User: The target is a bacterial diguanylate cyclase.

Target sequence: MMTANEGIPVVLIVDDVPTNIKVLANALRHEYRVKVASRGEDALRGARLEPQPDLILLDVMMPEMDGYEVCRRLKSDPVTEFIPVIFITARDTDEDQELGFNLGCVDYITKPFSLPIAKARIRTHLRLKRQTDALERLSHIDQLTGLANRRQLVTTFGMEFKRAAREGLPLSVLIVDIDHFKDYNDHYGHGAGDVCLCQVALSLMKSLSRPGDLVTRYGGEEFVVLLPATNRADAYALGERLRENILQLNIPHAFSSSAPVVSVSIGGTTADTLIDADSPESLLERADKMLYRAKEMGRNRTVFTTT

Starting minibinder sequence: SLLAIPRIFLQKYEEAKRKHGGNLIKALREHIEQLRDIRDNSRNPFERRVANIMYEDSQEALREEEEEARR

In silico complex, binder last:
């Protein structure tokens, strides 16, 4: 356990050139506990061993196992996947940087680099990681997208359900699911998938106009939209607007059979009058069934219950 | 996540660095102004938070670069 008594972040430096390790270690040792690795296999082992790194500085150009492969393995292992990785390397084209981010790194610093800037980037990513972890512990915000999470949905849905029943108001819910998202991740990488989730989340948030509407990330690629005081026709129209706005992001998806760009399928339901058998869970189940039907019908569409 | 948003801001730094021919002080000053604008004006509260963190850390980097340049 990294103990609360120490509190000093651990940084793993991975580079096959000893002088590069020495320069970085000397610059960082006054603020951080430094671990080093000169080869990819040692980096993978060092990332697993206590004390685990809070951040990894990773050179791309190494013999046998390069930094891209190290990063890929780190992000595929549940023990290490959440450790932020910064590439530090001479590989400096826009294509090289995009590859690094698509593999799941948080930053890409090209050599030669300013040591003050590198130190600032390390500090930034450690601070962001700490804040993201704190938000996760408070358990109302999804750390990736910044949307409300599943726990917030449960709380708000319960409140709005009771209000709708009391006031005789309609209540609508949509479930939004990204089409072929597994294929997207498999071909573009999990880092690109995370960017896609963030872009979709932002589009969903911008498409809502009422303060009482709620967008949540309910699961990996699923979002739930809660629409108080919203009838079926208006909820369907919003669902179509959400779907079209996501198409207009023009995020390429060469491996989708439904569209040449990222698209979503939407299942929705409206309770015009809540009855004793209704619950937030039953409304979600109805919306989920409609989502399944949207996918069966060819995806990239909105399907609602008939009543 | 907060971690996904910094990519766009870091790309803007790299653009500023190229624009100024690798002059780090000019690039940092431009990037700091961009971050301040986002911190103060973005409608997305997580963008504002990320921009503020990066603003603070970039200010420190600028101070250190200015000290190096005086040596």

Model: Every structure and outcome here is predicted, and none rests on a binding measurement.

User: What does changing E to L at position 65, in the binder's third helix, do?

Model: Predicted binding is improved, and this mutant becomes the running best. E65 hydrogen-bonds to target S114, whereas L65 rests against target P116 and I117. Binder L28 loses its contact with I117, but covering these nonpolar side chains with leucine seems to outweigh both losses.

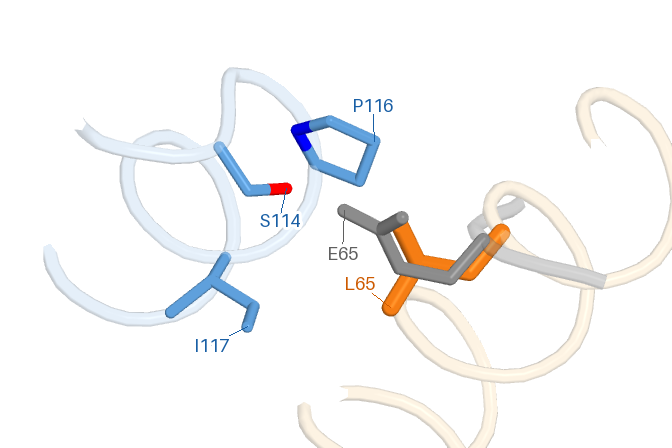
E to L at position 65, with the old side chain gray, the new one orange, and target S114, P116 and I117 blue. In every panel, a dashed line is a polar contact in that particular model; only those that persist from model to model count as bonds in the text.

User: And A to F at position 61, one turn back along that helix?

Model: This is a far poorer predicted binder, so A61 stays. Alanine sits against target P116 and I117, while the phenylalanine mutant cannot be placed reliably on the target. There is probably too little room for a ring.

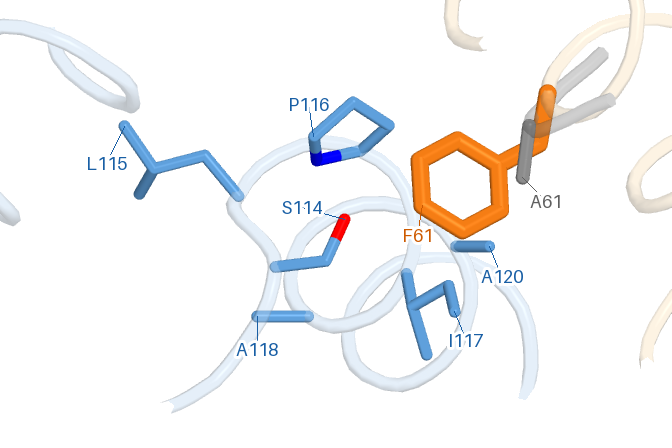
A to F at position 61, overlaid on the earlier design's pose near target P116, I117 and A120.

User: What about R to L at position 49, earlier in the third helix?

Model: The change is predicted to be beneficial and joins the running best. Both side chains lie against target Q131, so the contacts do not explain the gain. Removing a positive charge near a target helix rich in arginine may help.

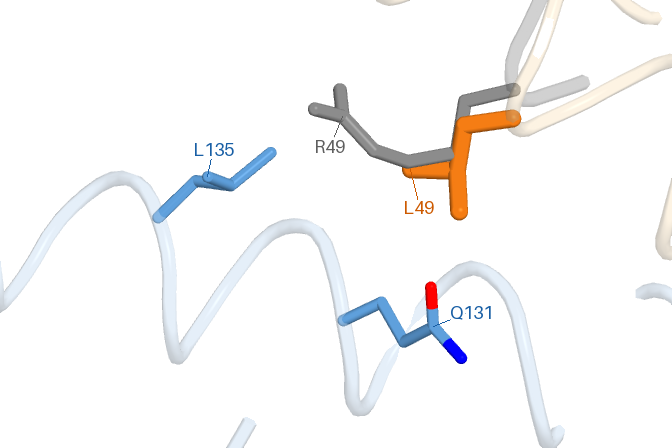
R to L at position 49, with target Q131 and L135.

User: How does L to W at position 10, in the first helix, fare?

Model: Predicted binding is essentially unchanged, and L10 is kept. Tryptophan retains leucine's contact with target R121 and also reaches I117. Binder P6, Y13 and M54 pick up target H125, I117 and T124, respectively, while binder F46 and L49 lose target T132 and Q131. These gains and losses may cancel.

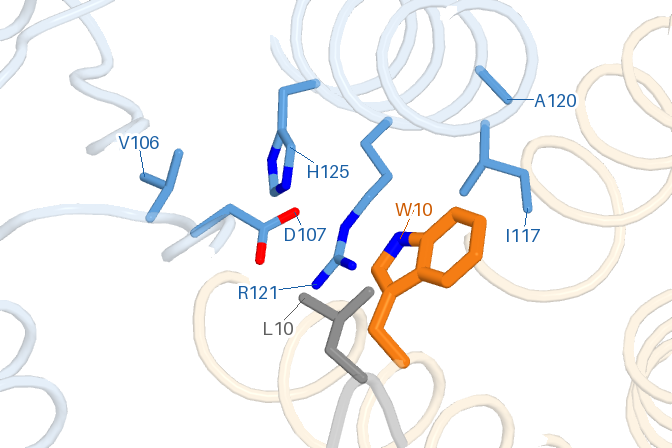
L to W at position 10, with target I117, R121 and H125.

User: Back at position 65, what happens with L to F?

Model: The mutant is inferior by the score, so L65 remains. Phenylalanine touches target S114 as well as P116 and I117, but the binder shifts, separating its L24 from target I117 and its L49 from target Q131. This patch appears to suit a medium-sized nonpolar side chain better than either a charge or a bulky ring.

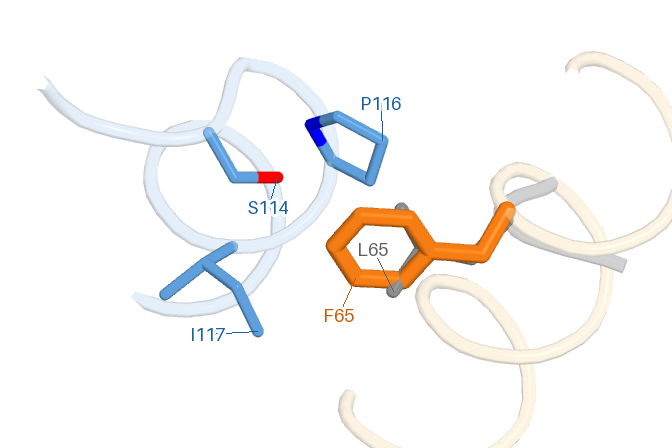
L to F at position 65, with target S114, P116 and I117.

User: And E to Q at position 68, near the end of the third helix?

Model: It is predicted to be neutral and is not carried forward. Either residue only grazes target P116, which suggests that the charge matters little at this edge of the interface.

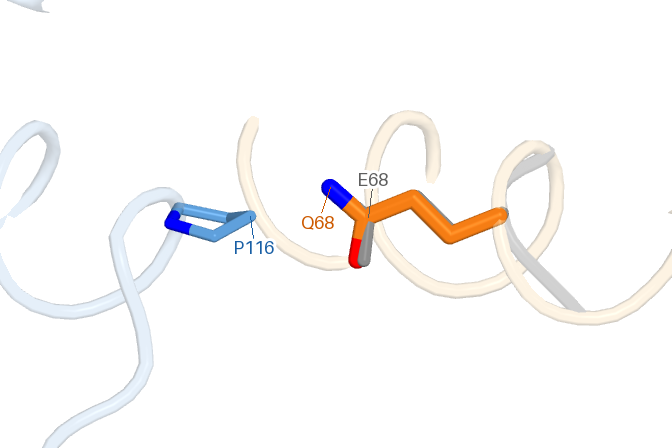
E to Q at position 68, beside target P116.

User: What does D to W at position 57, midway along that helix, do?

Model: Predicted binding is reduced, and D57 stays. Aspartate forms salt bridges with target R123 and R127 and hydrogen-bonds to T124, including its backbone. Tryptophan keeps the packing against target A120 and R123 and lies against T124, but those polar bonds vanish, as does binder L49's contact with target Q131. Bulk seems a poor substitute for a negative charge beside these arginines.

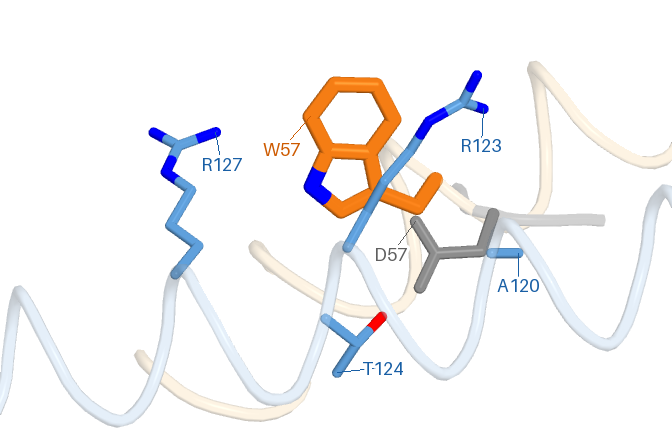
D to W at position 57, with target A120, R123, T124 and R127.

User: How about I to D at position 53, a turn earlier?

Model: That is predicted to be strongly deleterious, so I53 is retained. Isoleucine nestles against target T124, R127 and L128, whereas aspartate yields no dependable bound arrangement. Despite the nearby arginine, this spot likely needs nonpolar cover, and shielding a charge from water is costly.

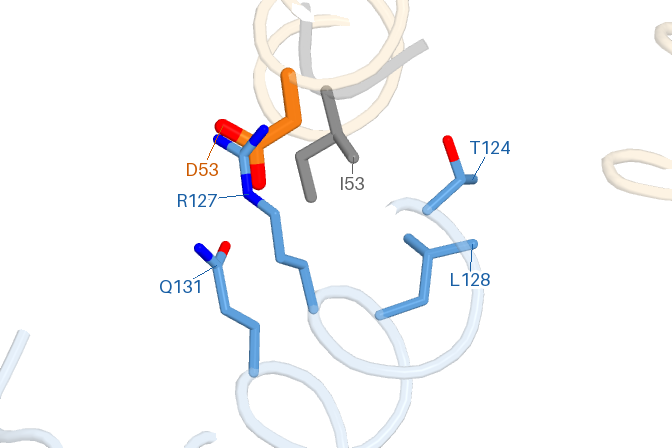
I to D at position 53, overlaid on the earlier design's pose near target T124, R127 and L128.

User: What comes of R to M at position 7, in the first helix?

Model: The mutant is a poorer predicted binder, and R7 stays. Both residues lean on target F101, but only arginine forms a salt bridge with target E98. Losing that pairing plausibly costs more than a new hydrogen bond from binder K17 to target T110 returns.

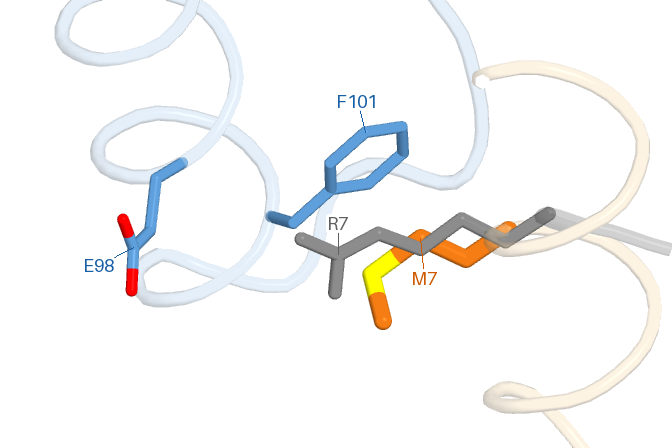
R to M at position 7, with target E98 and F101.

User: And Y to F at position 13, in the same helix?

Model: Predicted binding is about the same, so the running best keeps Y13. Both rings lightly brush target I117 and R121, though binder L24 loses contact with I117 in the mutant. The tyrosine hydroxyl appears dispensable.

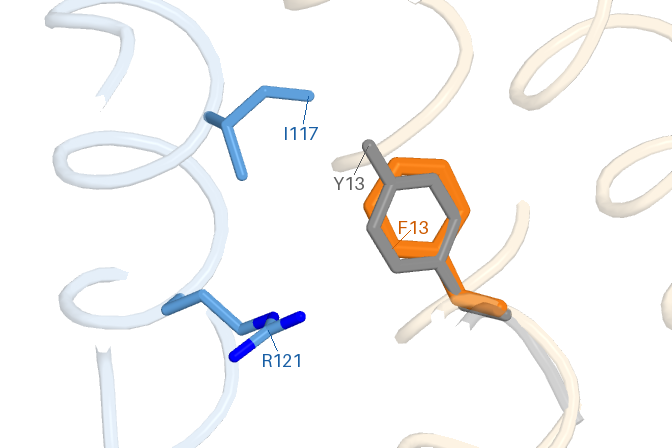
Y to F at position 13, with target I117 and R121.

User: What about Y to L at position 13?

Model: Predicted binding is sharply reduced, and Y13 again stays. Leucine still skims target R121 but no longer reaches I117, a loss too small to explain the result. Since phenylalanine is tolerated, an aromatic ring here may support the binder's own helical packing.

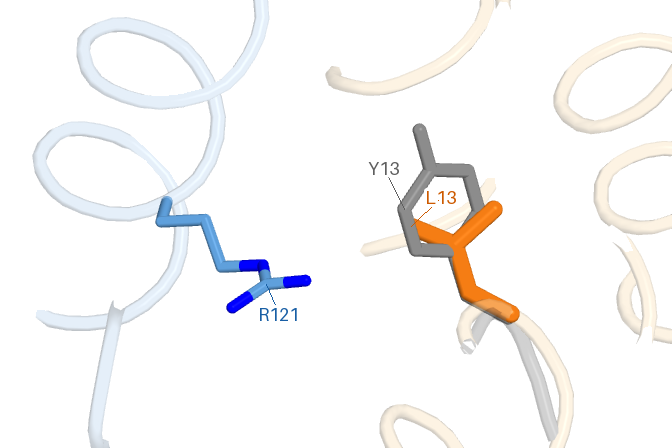
Y to L at position 13 beside target R121, with the old binder overlaid on the new pose.

User: How does P to A at position 6, early in the first helix, turn out?

Model: This mutant is superior by the score and becomes the running best. Proline sits against target L128, which alanine hardly reaches. The binder repositions, bringing its L2 onto target Q131 and moving its F46 from target T132 to L135, while its L24 and I53 lose target I117 and L128, respectively. The gain may come from this new seating or from alanine's greater preference for a helix.

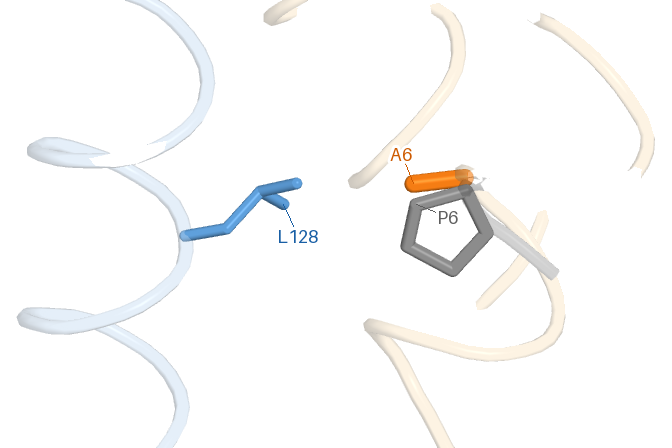
P to A at position 6, beside target L128.

User: What does E to S at position 56, in the third helix, do?

Model: The change is predicted to be neutral, and E56 is kept. Glutamate's salt bridge with target R127 gives way to a faint contact from serine. The bridge may be expendable because binder D57 also pairs with that arginine.

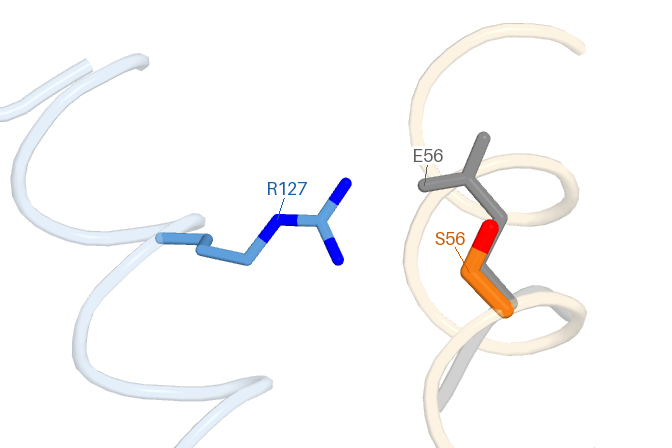
E to S at position 56, beside target R127.

User: And V to S at position 50, in the same helix?

Model: It is predicted to be deleterious, so V50 remains. Valine fits against target L128, while the smaller, polar serine scarcely meets it. Binder D57 gains packing against target T124, apparently too little to replace the lost nonpolar contact.

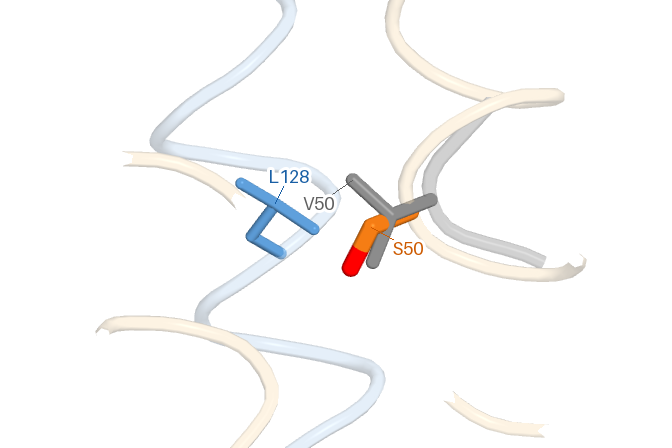
V to S at position 50, beside target L128.

User: Which design is best overall?

Model: It combines E to L at position 65, R to L at position 49 and P to A at position 6. It is a far better predicted binder than the start, and its interface is modelled with confidence.

Its sequence: SLLAIARIFLQKYEEAKRKHGGNLIKALREHIEQLRDIRDNSRNPFERLVANIMYEDSQEALRELEEEARR

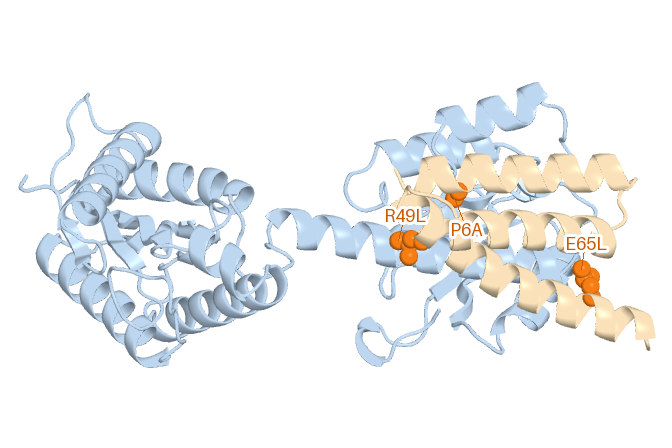
The final complex, with the target pale blue, the binder pale orange and the side chains that differ from the start as orange spheres.

User: What does this target want from a binder?

Model: The predictions favor nonpolar contacts along the target's helix from P116 to L135, with charges matched to its basic residues. The binder's third helix carries most of this: leucine at 65 on target P116 and I117, a small alanine at 61, isoleucine at 53 on target T124 and R127, valine at 50 on target L128, and leucine at 49 on target Q131. Amid these, aspartate at 57 bonds to target T124 and R127.

In the binder's first helix, the predictions prefer alanine over proline at 6, arginine at 7 beside target F101, and an aromatic ring at 13. Binder positions 10, 56 and 68 tolerate the changes tried. The choices to avoid, by the same predictions, are large rings at 57, 61 and 65, aspartate at 53, serine at 50, methionine at 7 and leucine at 13.